The target is the bacterial CRISPR-associated endoribonuclease Cas2.

Target sequence: MFVVIAYDIEDDKRRNKVFKVLKNFGQWMQFSVFECNITKEQFFRLSRSLEKLINPEHDSIRYYFLCETCVKKVIRVGGVKVRDESMFIV

Starting minibinder sequence: SSRMNRFLRQGLDALKSKYARGDTKGVRKQGKKMLKTAKKDYGVDPKKAKKLLKRFKKYLKKAKGDPDFYLHQLEQFVRQAKKLIDEAN

Here is the predicted structure of the unmutated complex.
Amino acid sequence: MFVVIAYDIEDDKRRNKVFKVLKNFGQWMQFSVFECNITKEQFFRLSRSLEKLINPEHDSIRYYFLCETCVKKVIRVGGVKVRDESMFIV
Amino acid sequence: SSRMNRFLRQGLDALKSKYARGDTKGVRKQGKKMLKTAKKDYGVDPKKAKKLLKRFKKYLKKAKGDPDFYLHQLEQFVRQAKKLIDEAN
């Protein structure tokens, strides 16, 4: 499954922990955004790990699941670094 | 405000540019300059600005050798500077 993860973590220490967890599952794209191409089981582990780290009163995480067709339509403009090539249509 | 957004955007661009050139001392100086402006022009609490600068320098040191984590710290610093400006207004 392909999931775009956007996060807004108020505390820097928590934010760094969230970043390090996400680096195990995906690619940092920019400004609090990761792209993850992972299994359903990996997503459950990821989401549970993040749930333990965040403070829901001050933090938010958004998960945007993209189907295979939608993934192919993703357009990236600007200085985005792509280390693991995902299937993109340009 | 558009003035504040421009200040923060220009500051982030300067931080990224100095890092791209390998000017790590320049990154820290730019961060200090940004917080000096935040205090003077936007009324940010000096104690909070000092704590933010200390955290910024600490995390940049930990991010040495990890470009993604380093760039993430630059974003994190600007986000926290914006928060302090918003709190002061």

Every structure and binding effect described here is a computed prediction, and none has been measured.

## Mutant 1: positions 75 and 76

Against the starting design, our first template, changing E to K at position 75 and Q to S at position 76 is predicted to leave a far poorer binder. In binder helix 4, E75 rests against target F31, while Q76 touches target D12 and hydrogen-bonds to R15 and N16. The mutant cannot be placed reliably on the target. Either the charge reversal or the shorter reach of serine could be responsible.

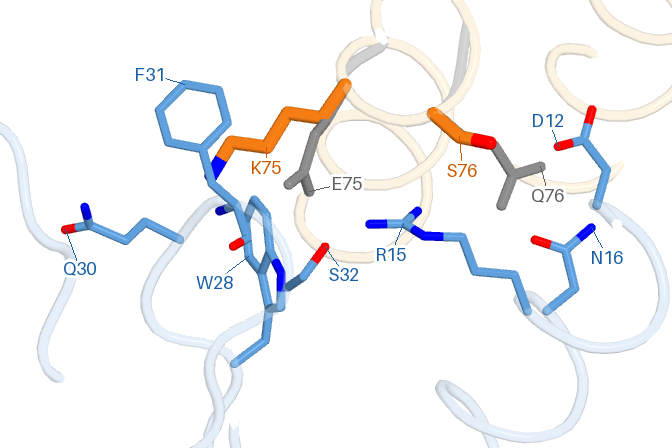
E to K at 75 and Q to S at 76, laid onto the template's pose near target R15, N16 and F31, with old side chains gray, new ones orange and target residues blue. Each close-up shows one of several predicted models, with close polar atoms joined by dashes; only those that persist from model to model count as bonds in the text.

## Mutant 2: positions 68 and 72

Should the binder carry D to E at position 68 and H to Y at position 72, its predicted affinity will rise sharply. In helix 4, the longer E68 keeps the salt bridges to target K23 and R83 and now also lies against K23. Y72 preserves histidine's hydrogen bond to target Y7 and its contact with F19 and W28, but leaves R15.

The binder shifts, bringing its Y59 against target N16, while its Q76 trades a hydrogen bond to N16 for bonds to S32 and the F31 backbone. The gain may reflect this wider settling and belongs to the pair, which becomes part of the template.

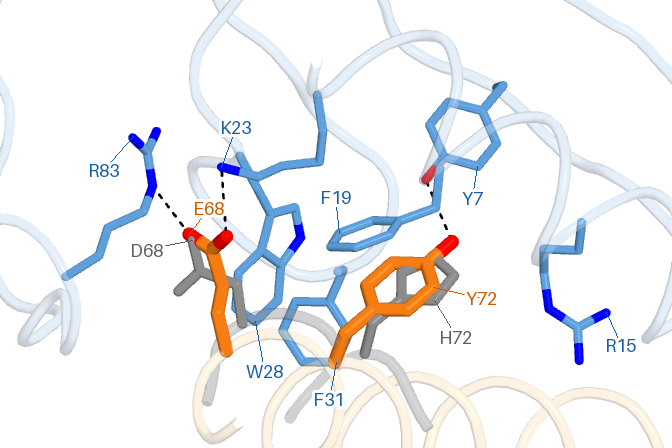
D to E at 68 and H to Y at 72, with target Y7, F19, K23, W28 and R83.

## Mutant 3: position 75

As a result of E to L at position 75, predicted affinity decreases steeply. Binder E75 lies against target W28 and F31 and hydrogen-bonds to the F31 backbone, whereas leucine retains only W28. Nearby, binder Q76 loses its bonds to target F31 and S32, and binder R79 its bond to the Y7 backbone. This aromatic patch apparently needs a polar anchor, which leucine cannot supply.

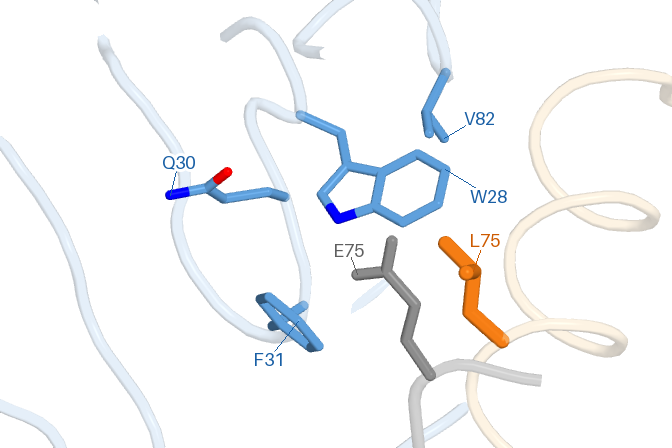
E to L at 75, with target W28, Q30 and F31.

## Mutant 4: positions 59 and 68

Changing Y to S at position 59 and E to D at position 68 is predicted to make a much poorer binder than the template. In helix 3, Y59 covers target D12 and N16, but serine makes no lasting contact. D68 keeps the salt bridge to target K23 while losing the one to R83, and binder R55 ends up near the like-charged target R15. Both mutations shorten a side chain, so lost reach is a plausible cause.

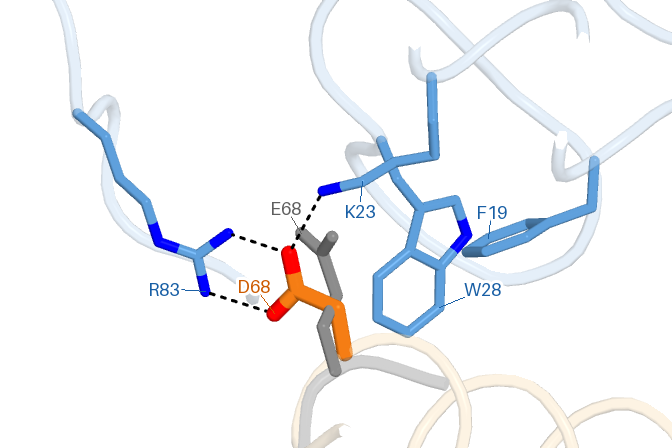
E to D at 68, with target F19, K23, W28 and R83.

## Mutant 5: position 58

With K to L at position 58, the binder's affinity is expected to hold steady. K58, in helix 3, sits near target K13, and leucine removes this pairing of like charges without finding a partner. The repulsion is probably too weak to matter, and the template keeps lysine.

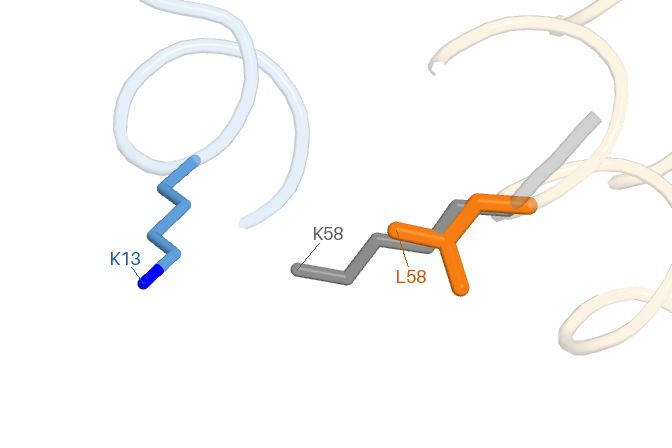
K to L at 58, with target K13.

## Mutant 6: positions 55 and 72

Following R to H at position 55 and Y to I at position 72, computed affinity drops heavily. R55, in helix 3, forms a salt bridge with target D12, while binder Y72 bonds to target Y7 and meets F19 and W28. No dependable binding mode emerges for the mutant. Histidine is mostly uncharged and isoleucine has neither ring nor hydroxyl, so either could remove an anchor.

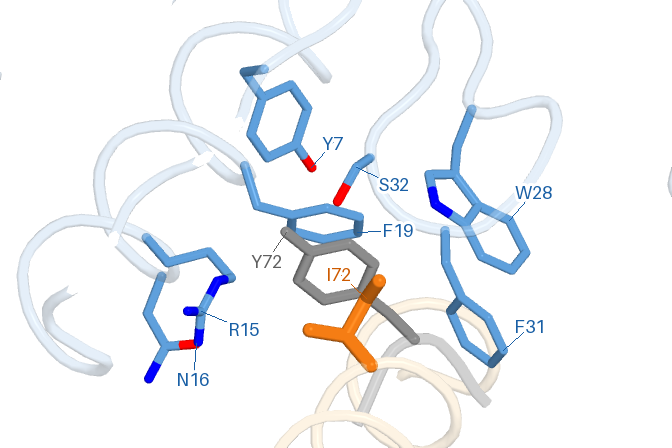
Y to I at 72, with target Y7, F19 and W28.

## Mutant 7: position 59

Against the template, Y to K at position 59 is predicted to yield a far weaker binder. The tyrosine lies over target D12 and N16, and with lysine the complex has no trustworthy arrangement. Although D12 might seem to invite a positive charge, target K13 and R15 and the binder's own R55 are in the same area and may oppose it.

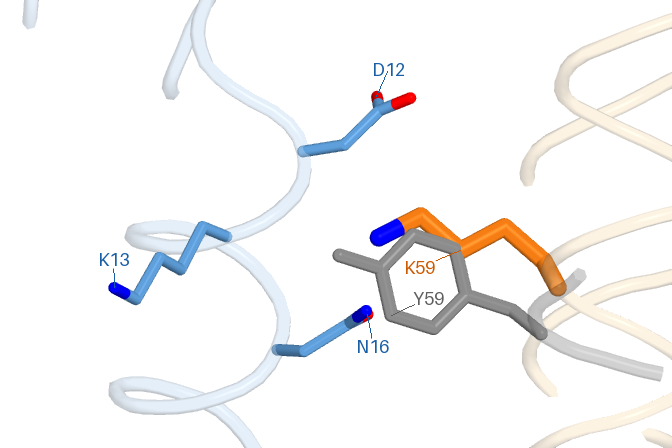
Y to K at 59, with target D12, K13 and N16.

## Mutant 8: position 59

If the binder carries Y to F at position 59, its predicted affinity will stay about the same. Phenylalanine still rests on target D12 but no longer reaches N16. The hydroxyl therefore seems to contribute little, and the template retains Y59.

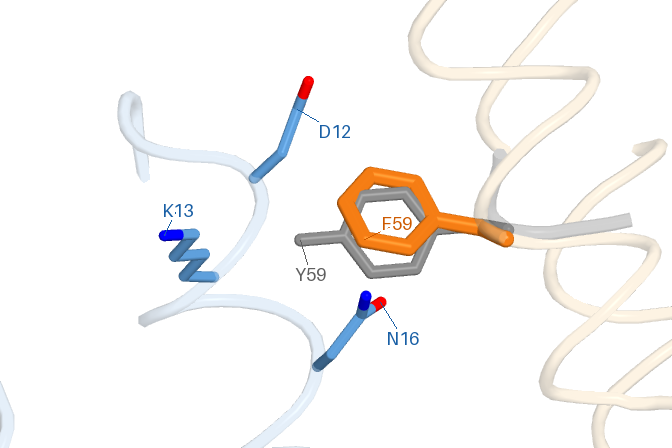
Y to F at 59, with target D12, K13 and N16.

## Mutant 9: position 79

As a result of R to I at position 79, predicted affinity increases. In helix 4, R79 hydrogen-bonds to target S32 and the Y7 backbone, while isoleucine gives up these bonds and leans against F31. A compact, uncharged side chain may fit here at less cost than a long, flexible arginine that must shed water to bond. I79 joins the template.

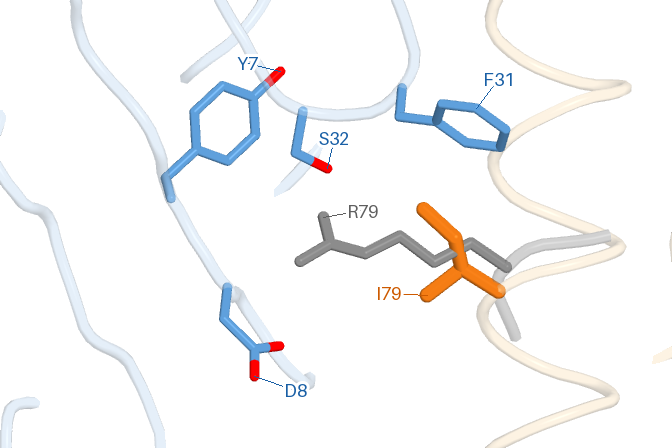
R to I at 79, with target Y7, F31 and S32.

## Mutant 10: positions 69 and 71

The combination of F to D at position 69 and L to M at position 71 is predicted to leave a much poorer binder. In helix 4, F69 nestles against target N16 and F19, and L71 against W28. The mutant has no well-defined position on the target. Putting a charge against F19 is the more drastic change chemically, but the effect of methionine cannot be separated from it.

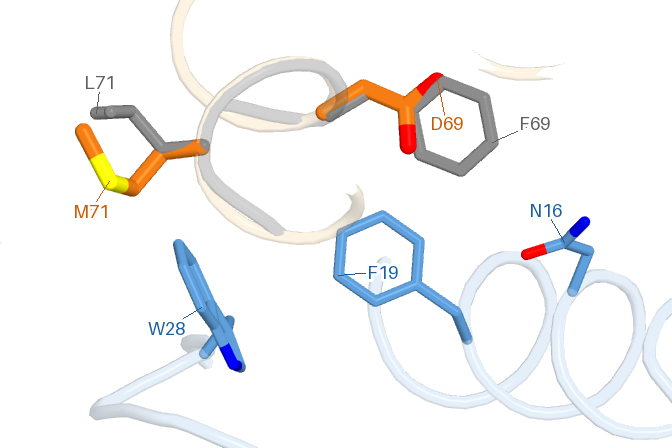
F to D at 69 and L to M at 71, overlaid on the template's pose with target N16, F19 and W28.

## Mutant 11: positions 79 and 80

Should the binder carry I to V at position 79 and Q to M at position 80, its modelled affinity will fall. Valine still touches target F31, and methionine lies along target R15 as glutamine does. The contacts do not explain the loss, and neither mutation is kept.

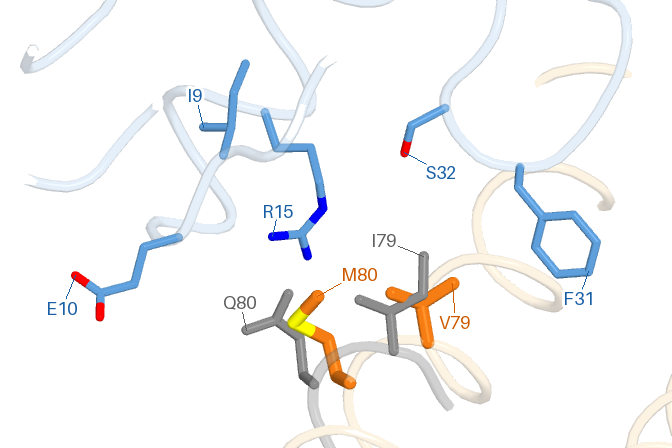
I to V at 79 and Q to M at 80, with target R15 and F31.

## Mutant 12: positions 59 and 76

With Y to F at position 59 and Q to F at position 76, predicted affinity decreases greatly. Binder Q76 hydrogen-bonds to target R15, S32 and the F31 backbone, and the mutant finds no convincing fit. Because F59 alone is tolerated on the preceding template, suspicion falls on F76, whose bulky ring can replace none of the amide's bonds.

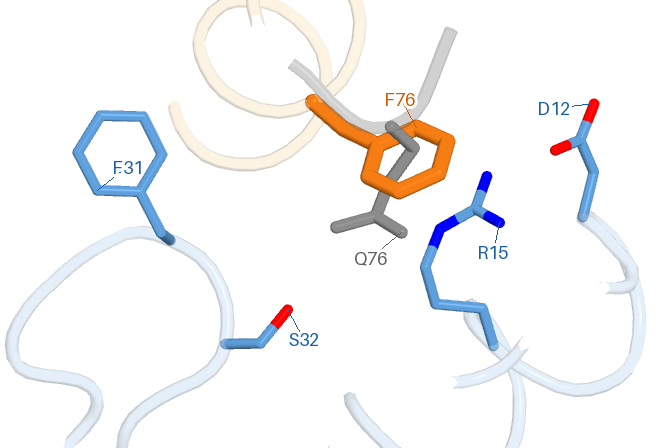
Q to F at 76, with target R15, F31 and S32.

## Mutant 13: positions 75 and 80

Relative to the template, E to M at position 75 and Q to R at position 80 are predicted to give a far poorer binder. M75 touches target W28, Q30 and F31 but, like leucine, cannot bond to the F31 backbone. R80 gains a salt bridge to target D8 and bonds to the I9 and E10 backbone, yet brings its charge close to R15. The lost anchor, the repulsion or both may outweigh the additions.

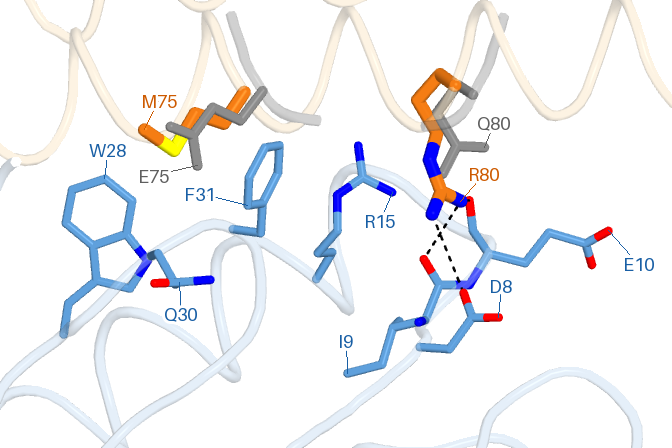
E to M at 75 and Q to R at 80, with target D8, R15, W28 and F31.

## Mutant 14: positions 75 and 83

If the binder takes E to S at position 75 and K to E at position 83, its affinity is expected to fall sharply. Serine still touches target F31 but loses W28 and the backbone bond. Late in helix 4, the salt bridge from binder K83 to target D8 becomes a meeting of negative charges. The binder shifts and its Q80 leaves target R15. Both mutations plausibly contribute.

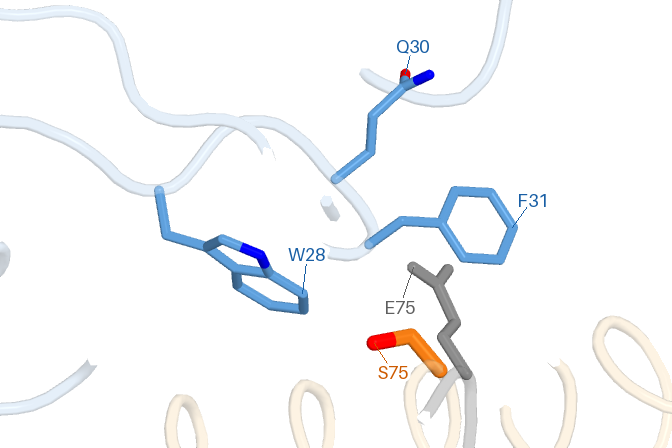
E to S at 75, with target W28, Q30 and F31.

## Mutant 15: positions 68 and 76

As a result of E to D at position 68 and Q to H at position 76, computed affinity decreases substantially. D68 forms salt bridges with target K23 and K81 but no longer lies along K23. H76 holds target R15 while losing the bonds to S32 and the F31 backbone. The binder moves, and its L12 in helix 1 parts from target F31. The extra salt bridge seemingly cannot repay these losses.

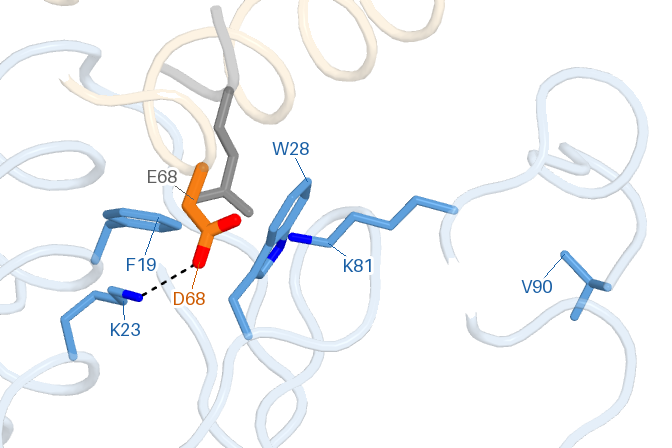
E to D at 68, with target K23, W28 and K81.

## Mutant 16: positions 59 and 79

Against the template, Y to N at position 59 and I to T at position 79 are predicted to leave a better binder. Where tyrosine simply covers target D12 and N16, asparagine hydrogen-bonds to both, its neutral amide suiting these polar partners. T79 only grazes target F31, which suggests that close hydrophobic contact there is dispensable. Neither mutation is tested alone, and both enter the template.

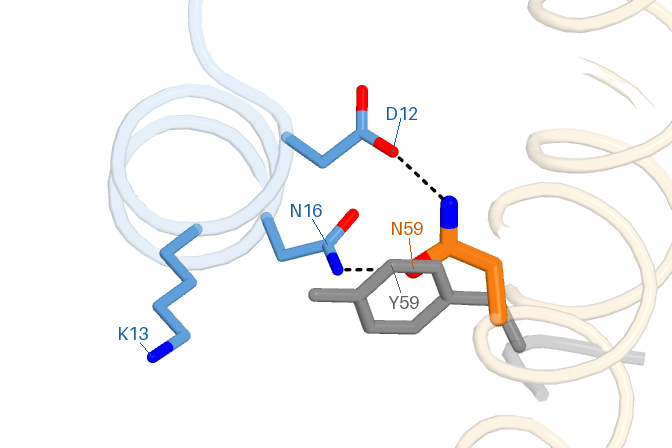
Y to N at 59, with target D12, K13 and N16.

## Mutant 17: position 58

Should the binder carry K to Q at position 58, its predicted affinity will hold roughly steady. The binder's placement shifts, but neither side chain engages the target persistently, consistent with a position outside the interface. K58 stays.

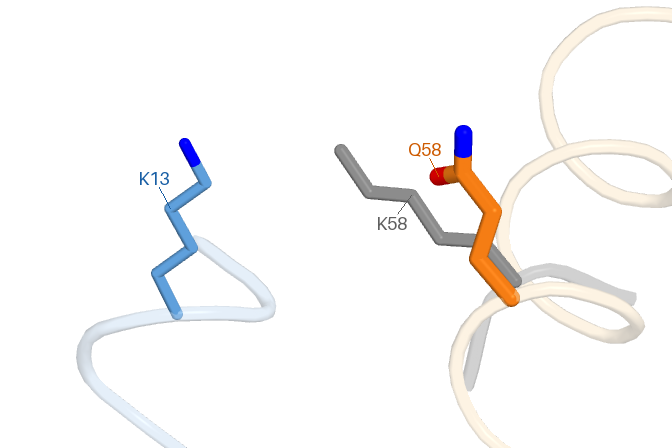
K to Q at 58, with target K13.

## Mutant 18: position 9

After R to K at position 9, predicted affinity is essentially unchanged. This helix 1 position makes no stable target contact with either residue, and the charge is conserved. The template keeps R9.

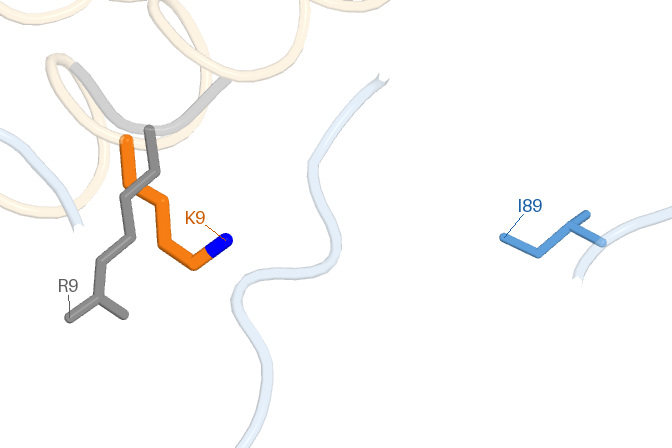
R to K at 9, with target I89.

## What the target wants

The best design is mutant 16, which differs from the start by N59, E68, Y72 and T79. It is predicted to bind far better, with a confidently modelled interface.

Final sequence: SSRMNRFLRQGLDALKSKYARGDTKGVRKQGKKMLKTAKKDYGVDPKKAKKLLKRFKKNLKKAKGDPEFYLYQLEQFVTQAKKLIDEAN

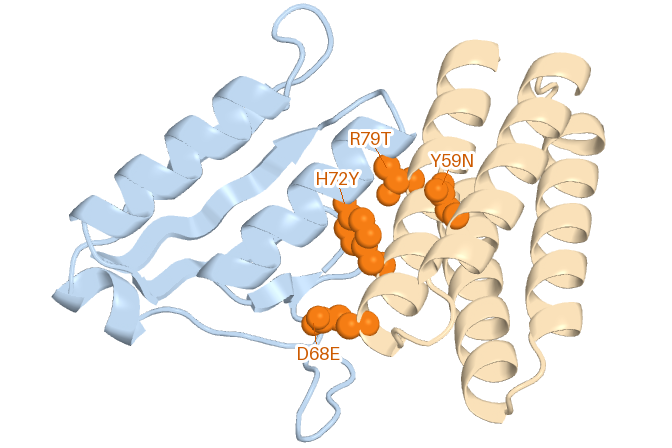
The final complex, with the target pale blue, the binder pale orange and the side chains that differ from the start as orange spheres.

The predictions favor a binder whose helix 4 covers the target's aromatic residues and anchors itself with hydrogen bonds. Binder F69 and Y72 supply rings against target F19, with Y72 also bonding to Y7, while binder L71 and L12 offer hydrophobic contact to W28 and F31, respectively. Glutamate at 75 and glutamine at 76 reach the target's F31 backbone, and every mutant replacing either fares much worse.

Around this core, the predictions favor matched polar partners: binder R55 for target D12, E68 for K23, K83 for D8, N59 for D12 and N16, and Q73 for N16. Position 79 does well with compact, uncharged isoleucine or threonine, while 9 and 58 tolerate the changes tried.

The clearest things to avoid are lysine at 59 and leucine at 75. Paired mutations also caution against shortening E68, removing the rings at 69 or 72, and placing like charges beside target D8 or R15.